Client: The target is the NTF2-related export protein from Brachionus: MTDKLTVDQGREIGNAFVQAYYNIFDNGPRENLSNFYVPDSETSQMSFEGNLVKGQQAIVEKLRNLSFQKVTRMITAVDTQTTVENGIMIYVIGRLQTDSDPAHSFTQSFYLRNSNNTWFILNESFRLLVHNI

The starting minibinder is: SNPRAARLFKLLKRLAKGNFFREALLDVIANKYANILEKASSGEASEEEIEEEYRKLIKQMKRYIRLILRLNRRSGGDDDDDFDDFDL

Predicted structure:
């Protein structure tokens, strides 16, 4: 990618990414998310409820071992920013329900970089907002 | 059925082949398209509701196709405004 991303391009890519990611995450199988992560042992990093996991295979293993199967999701907002290195920062706020459990608010962030005409997650964080009022 | 949606879906399928990110976008579209077809076949939705669903799907497919084509234009020399050619 030789040109700097515009704000509109970053927003369009970010929105498309979020739809693609959650389509696979929510409906499974979650190991199909593997191609979103850089194929090595340490470049991609995921903080899941505060626990840091590094590398494509470890991240996919974490996702595969989550105890719930289906997610019903309602997205409230998706905010994007482009970076000076042509990366895309994405912040998602919404609600989700896993299987038959009560619904919870969540936040999730992604940092994307382009390599070989595809977008990879370098950094990701996820939190359920389970704190009462 | 919607002939314009079918033509755009075929184009998106061709553009997505061999690229994981694009194929993931295609899967988003495919799931939405299948839901529209199910609603239409069930008779639970009105003809106007089905047409509105197709309009939204077509708009989303156009956004994805435009996104894919802009990323391909970085090669130089082949720059043109083909996005509007896919309205038909």

Consultant: Every structure and binding outcome here is computed, not measured.

Client: Binder Val28, in helix 2, rests against target Gln19 and Asn23. Is Val28→Ser likely to harm binding?

Consultant: Yes, likely harmful. The mutant has no reliable placement, perhaps because serine is too small and polar. The starting design remains our template, the best so far.

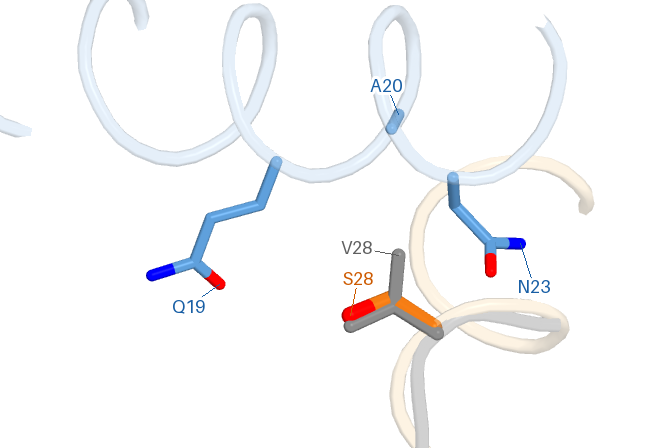
Val28→Ser overlaid on the template, with the old side chain gray, the new one orange, and target Gln19, Ala20 and Asn23 blue. In every panel, a dashed line is a polar contact in that particular model; a bond that most other predictions lack is treated as absent in the text.

Client: Binder Arg70, in helix 3, grazes target Gln9 and Glu12. Would Arg70→Glu be expected to raise or lower binding?

Consultant: Raise it, most likely, so Glu70 joins the template. It only brushes target Gln9, and binder Tyr64 loses its hydrogen bond to target Gln19. These contacts don't explain the gain.

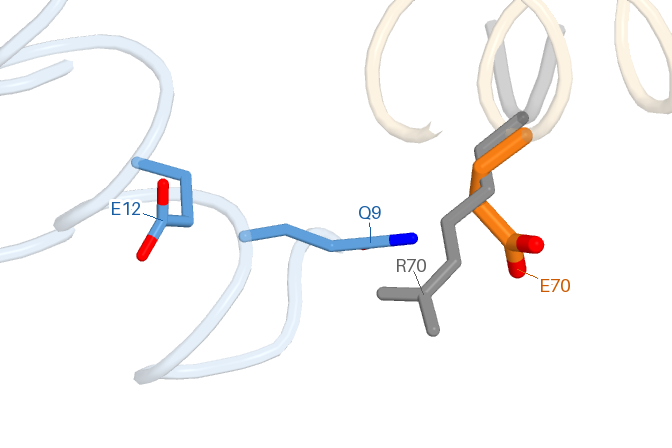
Arg70→Glu beside target Gln9 and Glu12.

Client: Binder Asn31, in helix 2, hydrogen-bonds to target Asn23. Is the Asn31→Thr mutant predicted to bind more strongly?

Consultant: No, it appears comparable, and Asn31 stays. Threonine hardly reaches target Asn23, suggesting that this bond is dispensable.

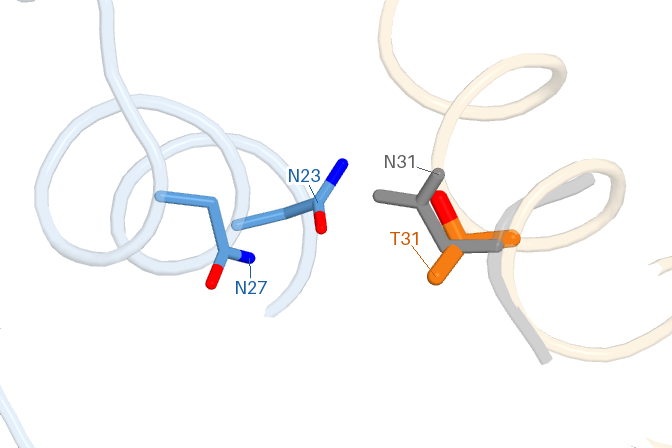
Asn31→Thr with target Asn23 and Asn27.

Client: Binder Leu25, also in helix 2, covers target Ala16. Is Leu25→Lys likely to hurt binding?

Consultant: Yes, it probably does. No convincing complex emerges, plausibly because a charge is poorly accommodated against alanine's methyl group.

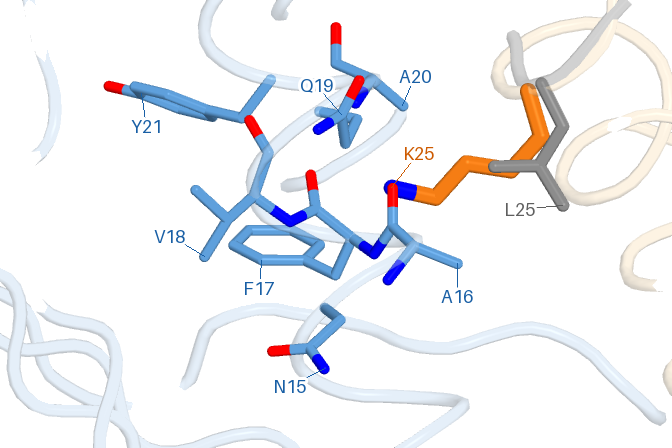
Leu25→Lys overlaid on the template near target Ala16, Phe17 and Ala20.

Client: Binder Asn19, in a loop, hydrogen-bonds to the backbone of target Asn117. Would Asn19→Tyr raise or lower predicted binding?

Consultant: Lower it sharply, most likely. The binder's position becomes uncertain. A bulky ring probably cannot reproduce the short amide's bond.

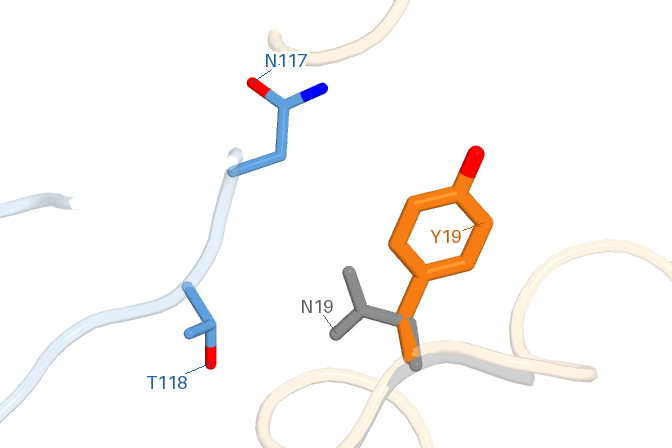
Asn19→Tyr overlaid on the template near target Asn117 and Thr118.

Client: Binder Phe21, in helix 2, nestles against target Phe17 and Trp119. Is Phe21→Lys predicted to strengthen binding?

Consultant: No, it appears far weaker, with no dependable bound arrangement. This aromatic patch presumably suits a ring much better than a flexible, charged chain.

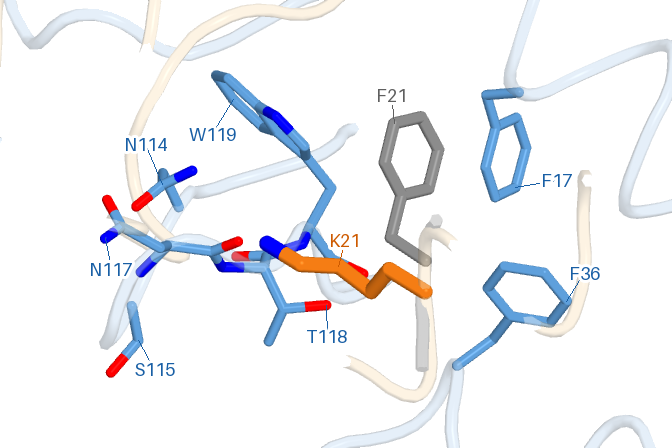
Phe21→Lys overlaid on the template near target Phe17, Phe36 and Trp119.

Client: Its helix neighbour, binder Phe20, lies against target Asn35 and Phe36. Is Phe20→Leu likely to be harmful?

Consultant: No, likely neutral, and the template stands. Leucine keeps the contact with target Asn35, while binder Ala24 takes over target Phe36. Target Gln19 regains its bond to binder Tyr64 but loses binder Val28. The ring seems unnecessary here.

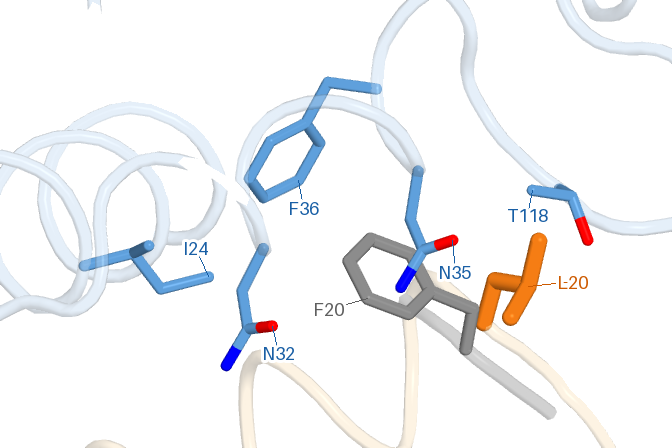
Phe20→Leu beside target Asn35 and Phe36.

Client: In the Glu70 template, binder Val28 contacts target Gln19, Ala20 and Asn23. Would Val28→Ser be expected to raise or lower binding here?

Consultant: Lower it greatly, most likely. Again the mutant cannot be placed with confidence, consistent with a need for nonpolar cover over this part of the target helix.

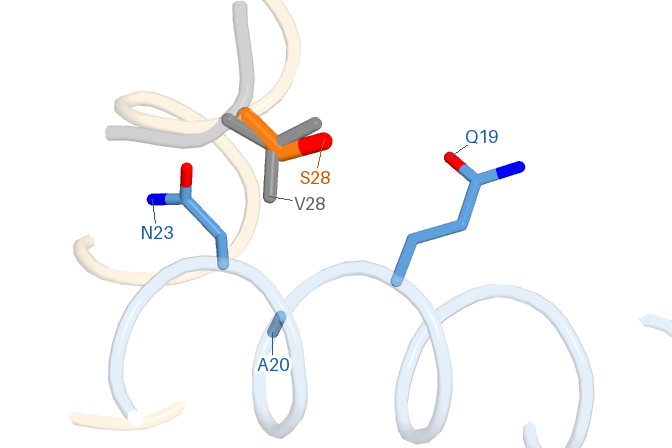
Val28→Ser with target Gln19, Ala20 and Asn23.

Client: Binder Phe20 still meets target Asn35 and Phe36. Is the Phe20→Pro mutant predicted to bind more strongly?

Consultant: Yes, much more strongly, it appears, and Pro20 enters the template. It sits against target Asn35, binder Ala24 gains target Phe36, and binder Tyr64 bonds to target Gln19. The leucine mutant makes those contacts too, without benefit, so the advantage may lie in proline's rigidity near the start of the helix.

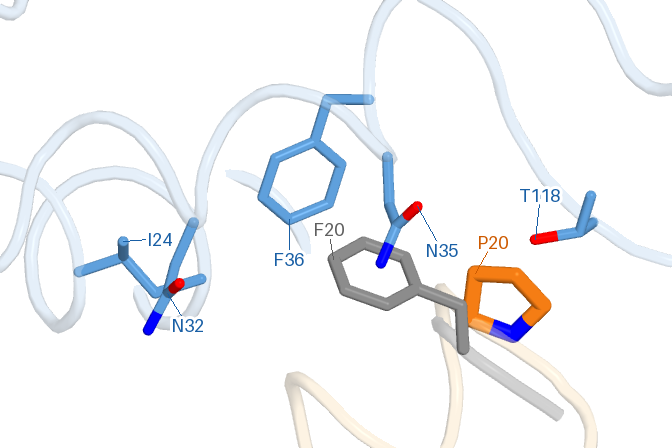
Phe20→Pro beside target Asn35 and Phe36.

Client: Binder Ser75, in helix 3, has no lasting target contact. Is Ser75→Asp likely to harm binding?

Consultant: No, likely neutral, so serine stays. Aspartate just skims target Asn117, apparently too lightly to matter.

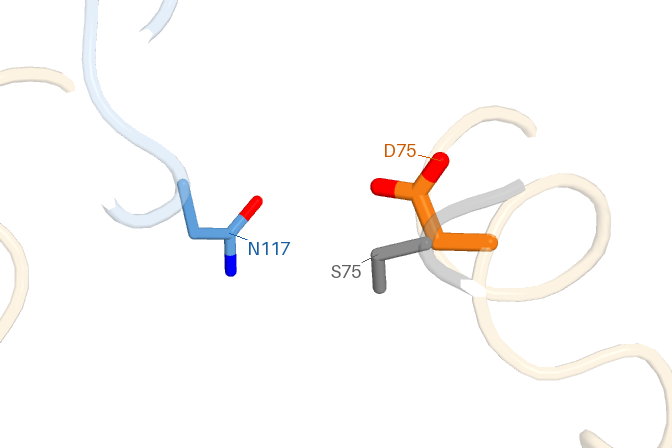
Ser75→Asp near target Asn117.

Client: Binder Leu67, in helix 3, presses on target Glu12 and Ile13. Which way would Leu67→Val be expected to move binding?

Consultant: Far down, most likely. No trustworthy fit is found. Valine is also hydrophobic, but may be too short, and it is less suited to helices.

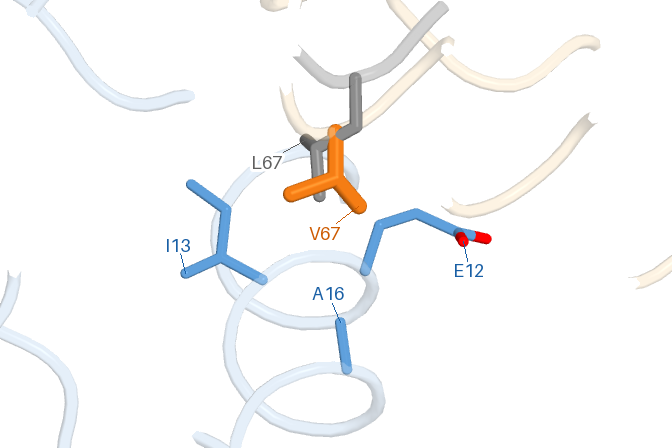
Leu67→Val with target Glu12, Ile13 and Ala16.

Client: Binder Val28 now touches target Ala20 and Asn23. Is Val28→Ile predicted to tighten binding?

Consultant: No, it appears much weaker. Isoleucine adds target Gln19, binder Phe21 reaches target Ala16, and binder Ser75 bonds to target Asn117. However, hydrogen bonds vanish from binder Asp27 and Asn31 to target Asn23, and from binder Gln60 to target Gln19. The extra bulk may shift the binder, so valine seems the best size tried.

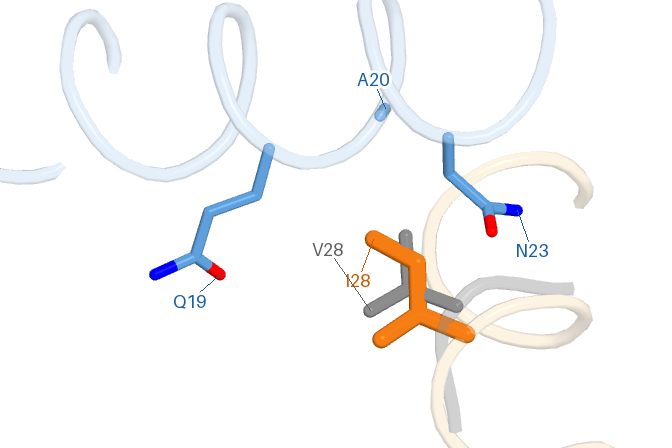
Val28→Ile against target Gln19, Ala20 and Asn23.

Client: Binder Arg74, in helix 3, lies along target Asp3 and Leu5 and hydrogen-bonds to that aspartate's backbone. Is Arg74→Ala likely to be harmful?

Consultant: Yes, likely very harmful. Alanine manages only a hydrogen bond from its own backbone to target Thr2, and binder Arg63 loses its salt bridge with target Glu12. Arginine's reach probably helps hold the target's N-terminal loop.

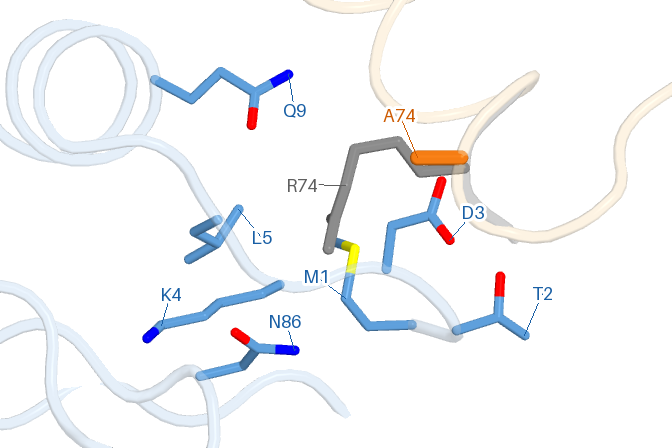
Arg74→Ala near target Thr2, Asp3 and Leu5.

Client: Binder Phe86, in a loop, makes no consistent contact with the target. Is Phe86→Asn predicted to raise or lower binding?

Consultant: Neither; it would likely leave binding unchanged, and it isn't kept. Asparagine finds no stable partner either, so this position seems to lie outside the interface.

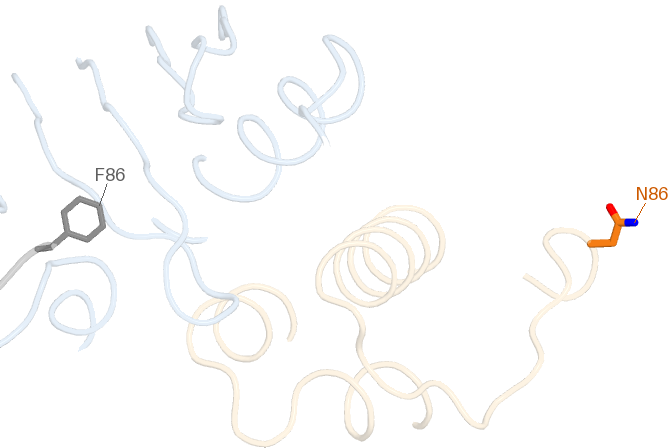
Phe86→Asn with the template overlaid on the mutant, and no target residue near enough to draw.

Client: Binder Phe21 now contacts target Phe17, Thr118 and Trp119, and its backbone bonds to that threonine. Is Phe21→Lys predicted to improve binding in this template?

Consultant: No, it again appears far weaker, without a credible docked position. Binder Pro20 evidently cannot compensate for the missing ring.

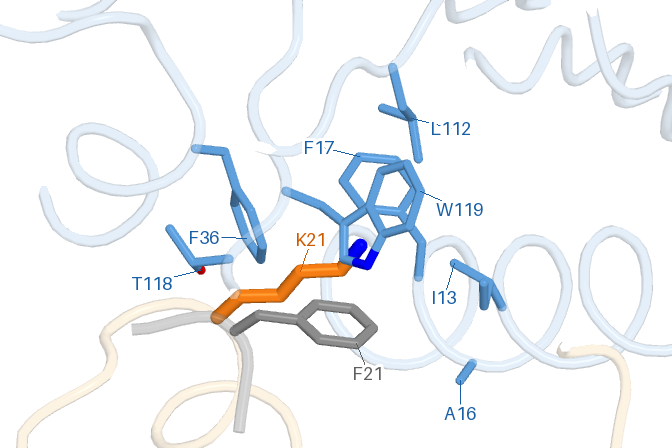
Phe21→Lys overlaid on the template near target Phe17, Thr118 and Trp119.

Client: Binder Gln60, in helix 3, hydrogen-bonds to target Gln19. Is Gln60→Trp likely to damage binding?

Consultant: Yes, probably severely. The modelled complex becomes unreliable. Tryptophan may both forfeit the bond and crowd a polar spot.

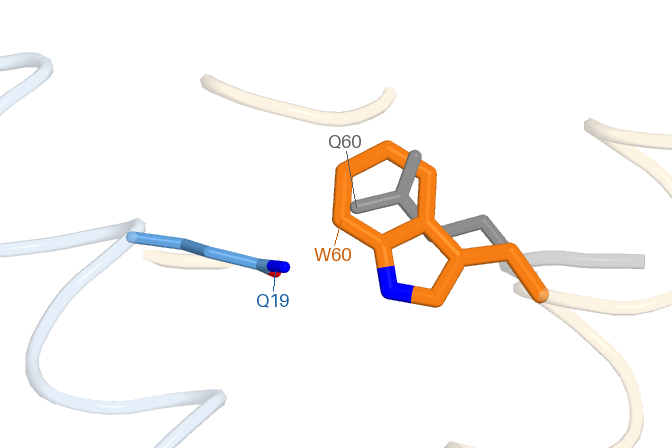
Gln60→Trp beside target Gln19.

Client: Binder Tyr64, in helix 3, covers target Ala16 and hydrogen-bonds to target Gln19. Would Tyr64→Phe be expected to raise or lower binding?

Consultant: Raise it, most likely, and Phe64 joins the template. The ring stays on target Ala16, although the hydroxyl's bond goes, as does the one from binder Asp27 to target Asn23. Perhaps shedding water from the hydroxyl costs more than its bond repays.

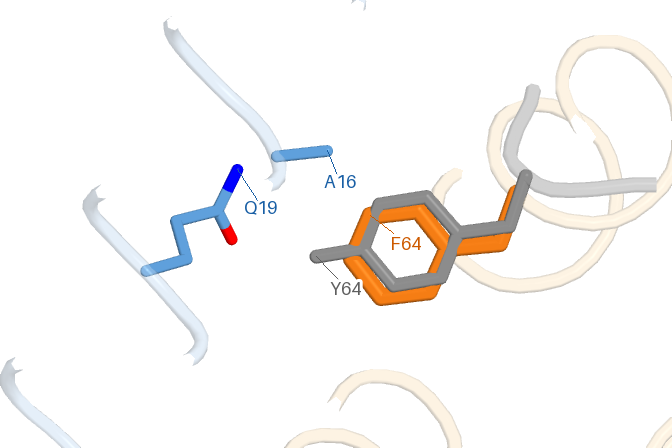
Tyr64→Phe with target Ala16 and Gln19.

Client: Binder Gln60 now only grazes target Gln19. Is the Gln60→Leu mutant predicted to bind more strongly?

Consultant: No, it appears to bind more weakly, so glutamine stays. Leucine touches target Gln19 just as lightly, leaving the drop unexplained by contacts. Together with tryptophan, it suggests a preference for a polar side chain.

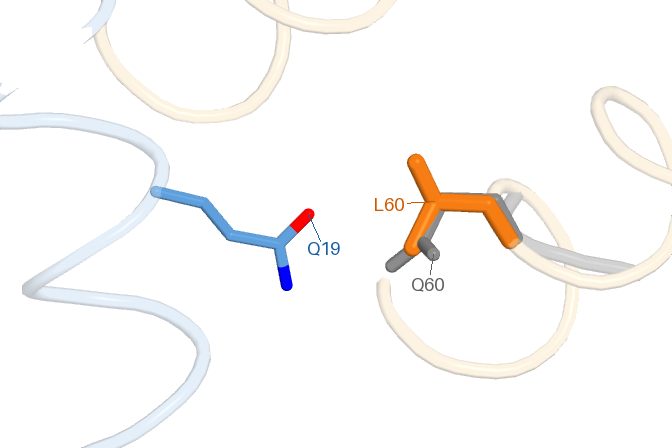
Gln60→Leu beside target Gln19.

Client: Which design comes out best overall?

Consultant: The one carrying Phe20→Pro, Tyr64→Phe and Arg70→Glu, which has a confidently modelled interface and is predicted to bind far better than the start: SNPRAARLFKLLKRLAKGNPFREALLDVIANKYANILEKASSGEASEEEIEEEYRKLIKQMKRFIRLILELNRRSGGDDDDDFDDFDL

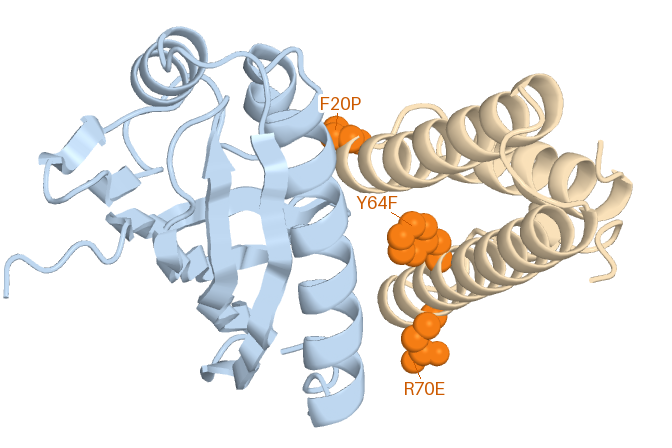
The whole final complex, with the target pale blue, the binder pale orange and the swapped side chains as orange spheres.

Client: What does this target want from a binder?

Consultant: The predictions favor a closely fitted nonpolar core. On the binder, that means aromatic Phe21 against target Phe17 and Trp119, Leu25 and Phe64 over target Ala16, Leu67 and Leu71 on target Ile13, and compact Val28 by target Ala20. Binder Pro20 suits the spot by target Asn35, with binder Ala24 on target Phe36.

Around that core, they favor polar binder residues: Asn19 and Arg74 bonding to the target's loop backbones, Gln60 near target Gln19, and Glu70, which bonds to target Gln9 in the final model. Binder positions 31, 75 and 86 tolerate the swaps tried.

They argue against lysine at binder positions 21 and 25, shrinking or enlarging Val28, shortening Leu67 or Arg74, and putting bulky or greasy side chains in place of Asn19 or Gln60. Fit appears to matter more than added contacts.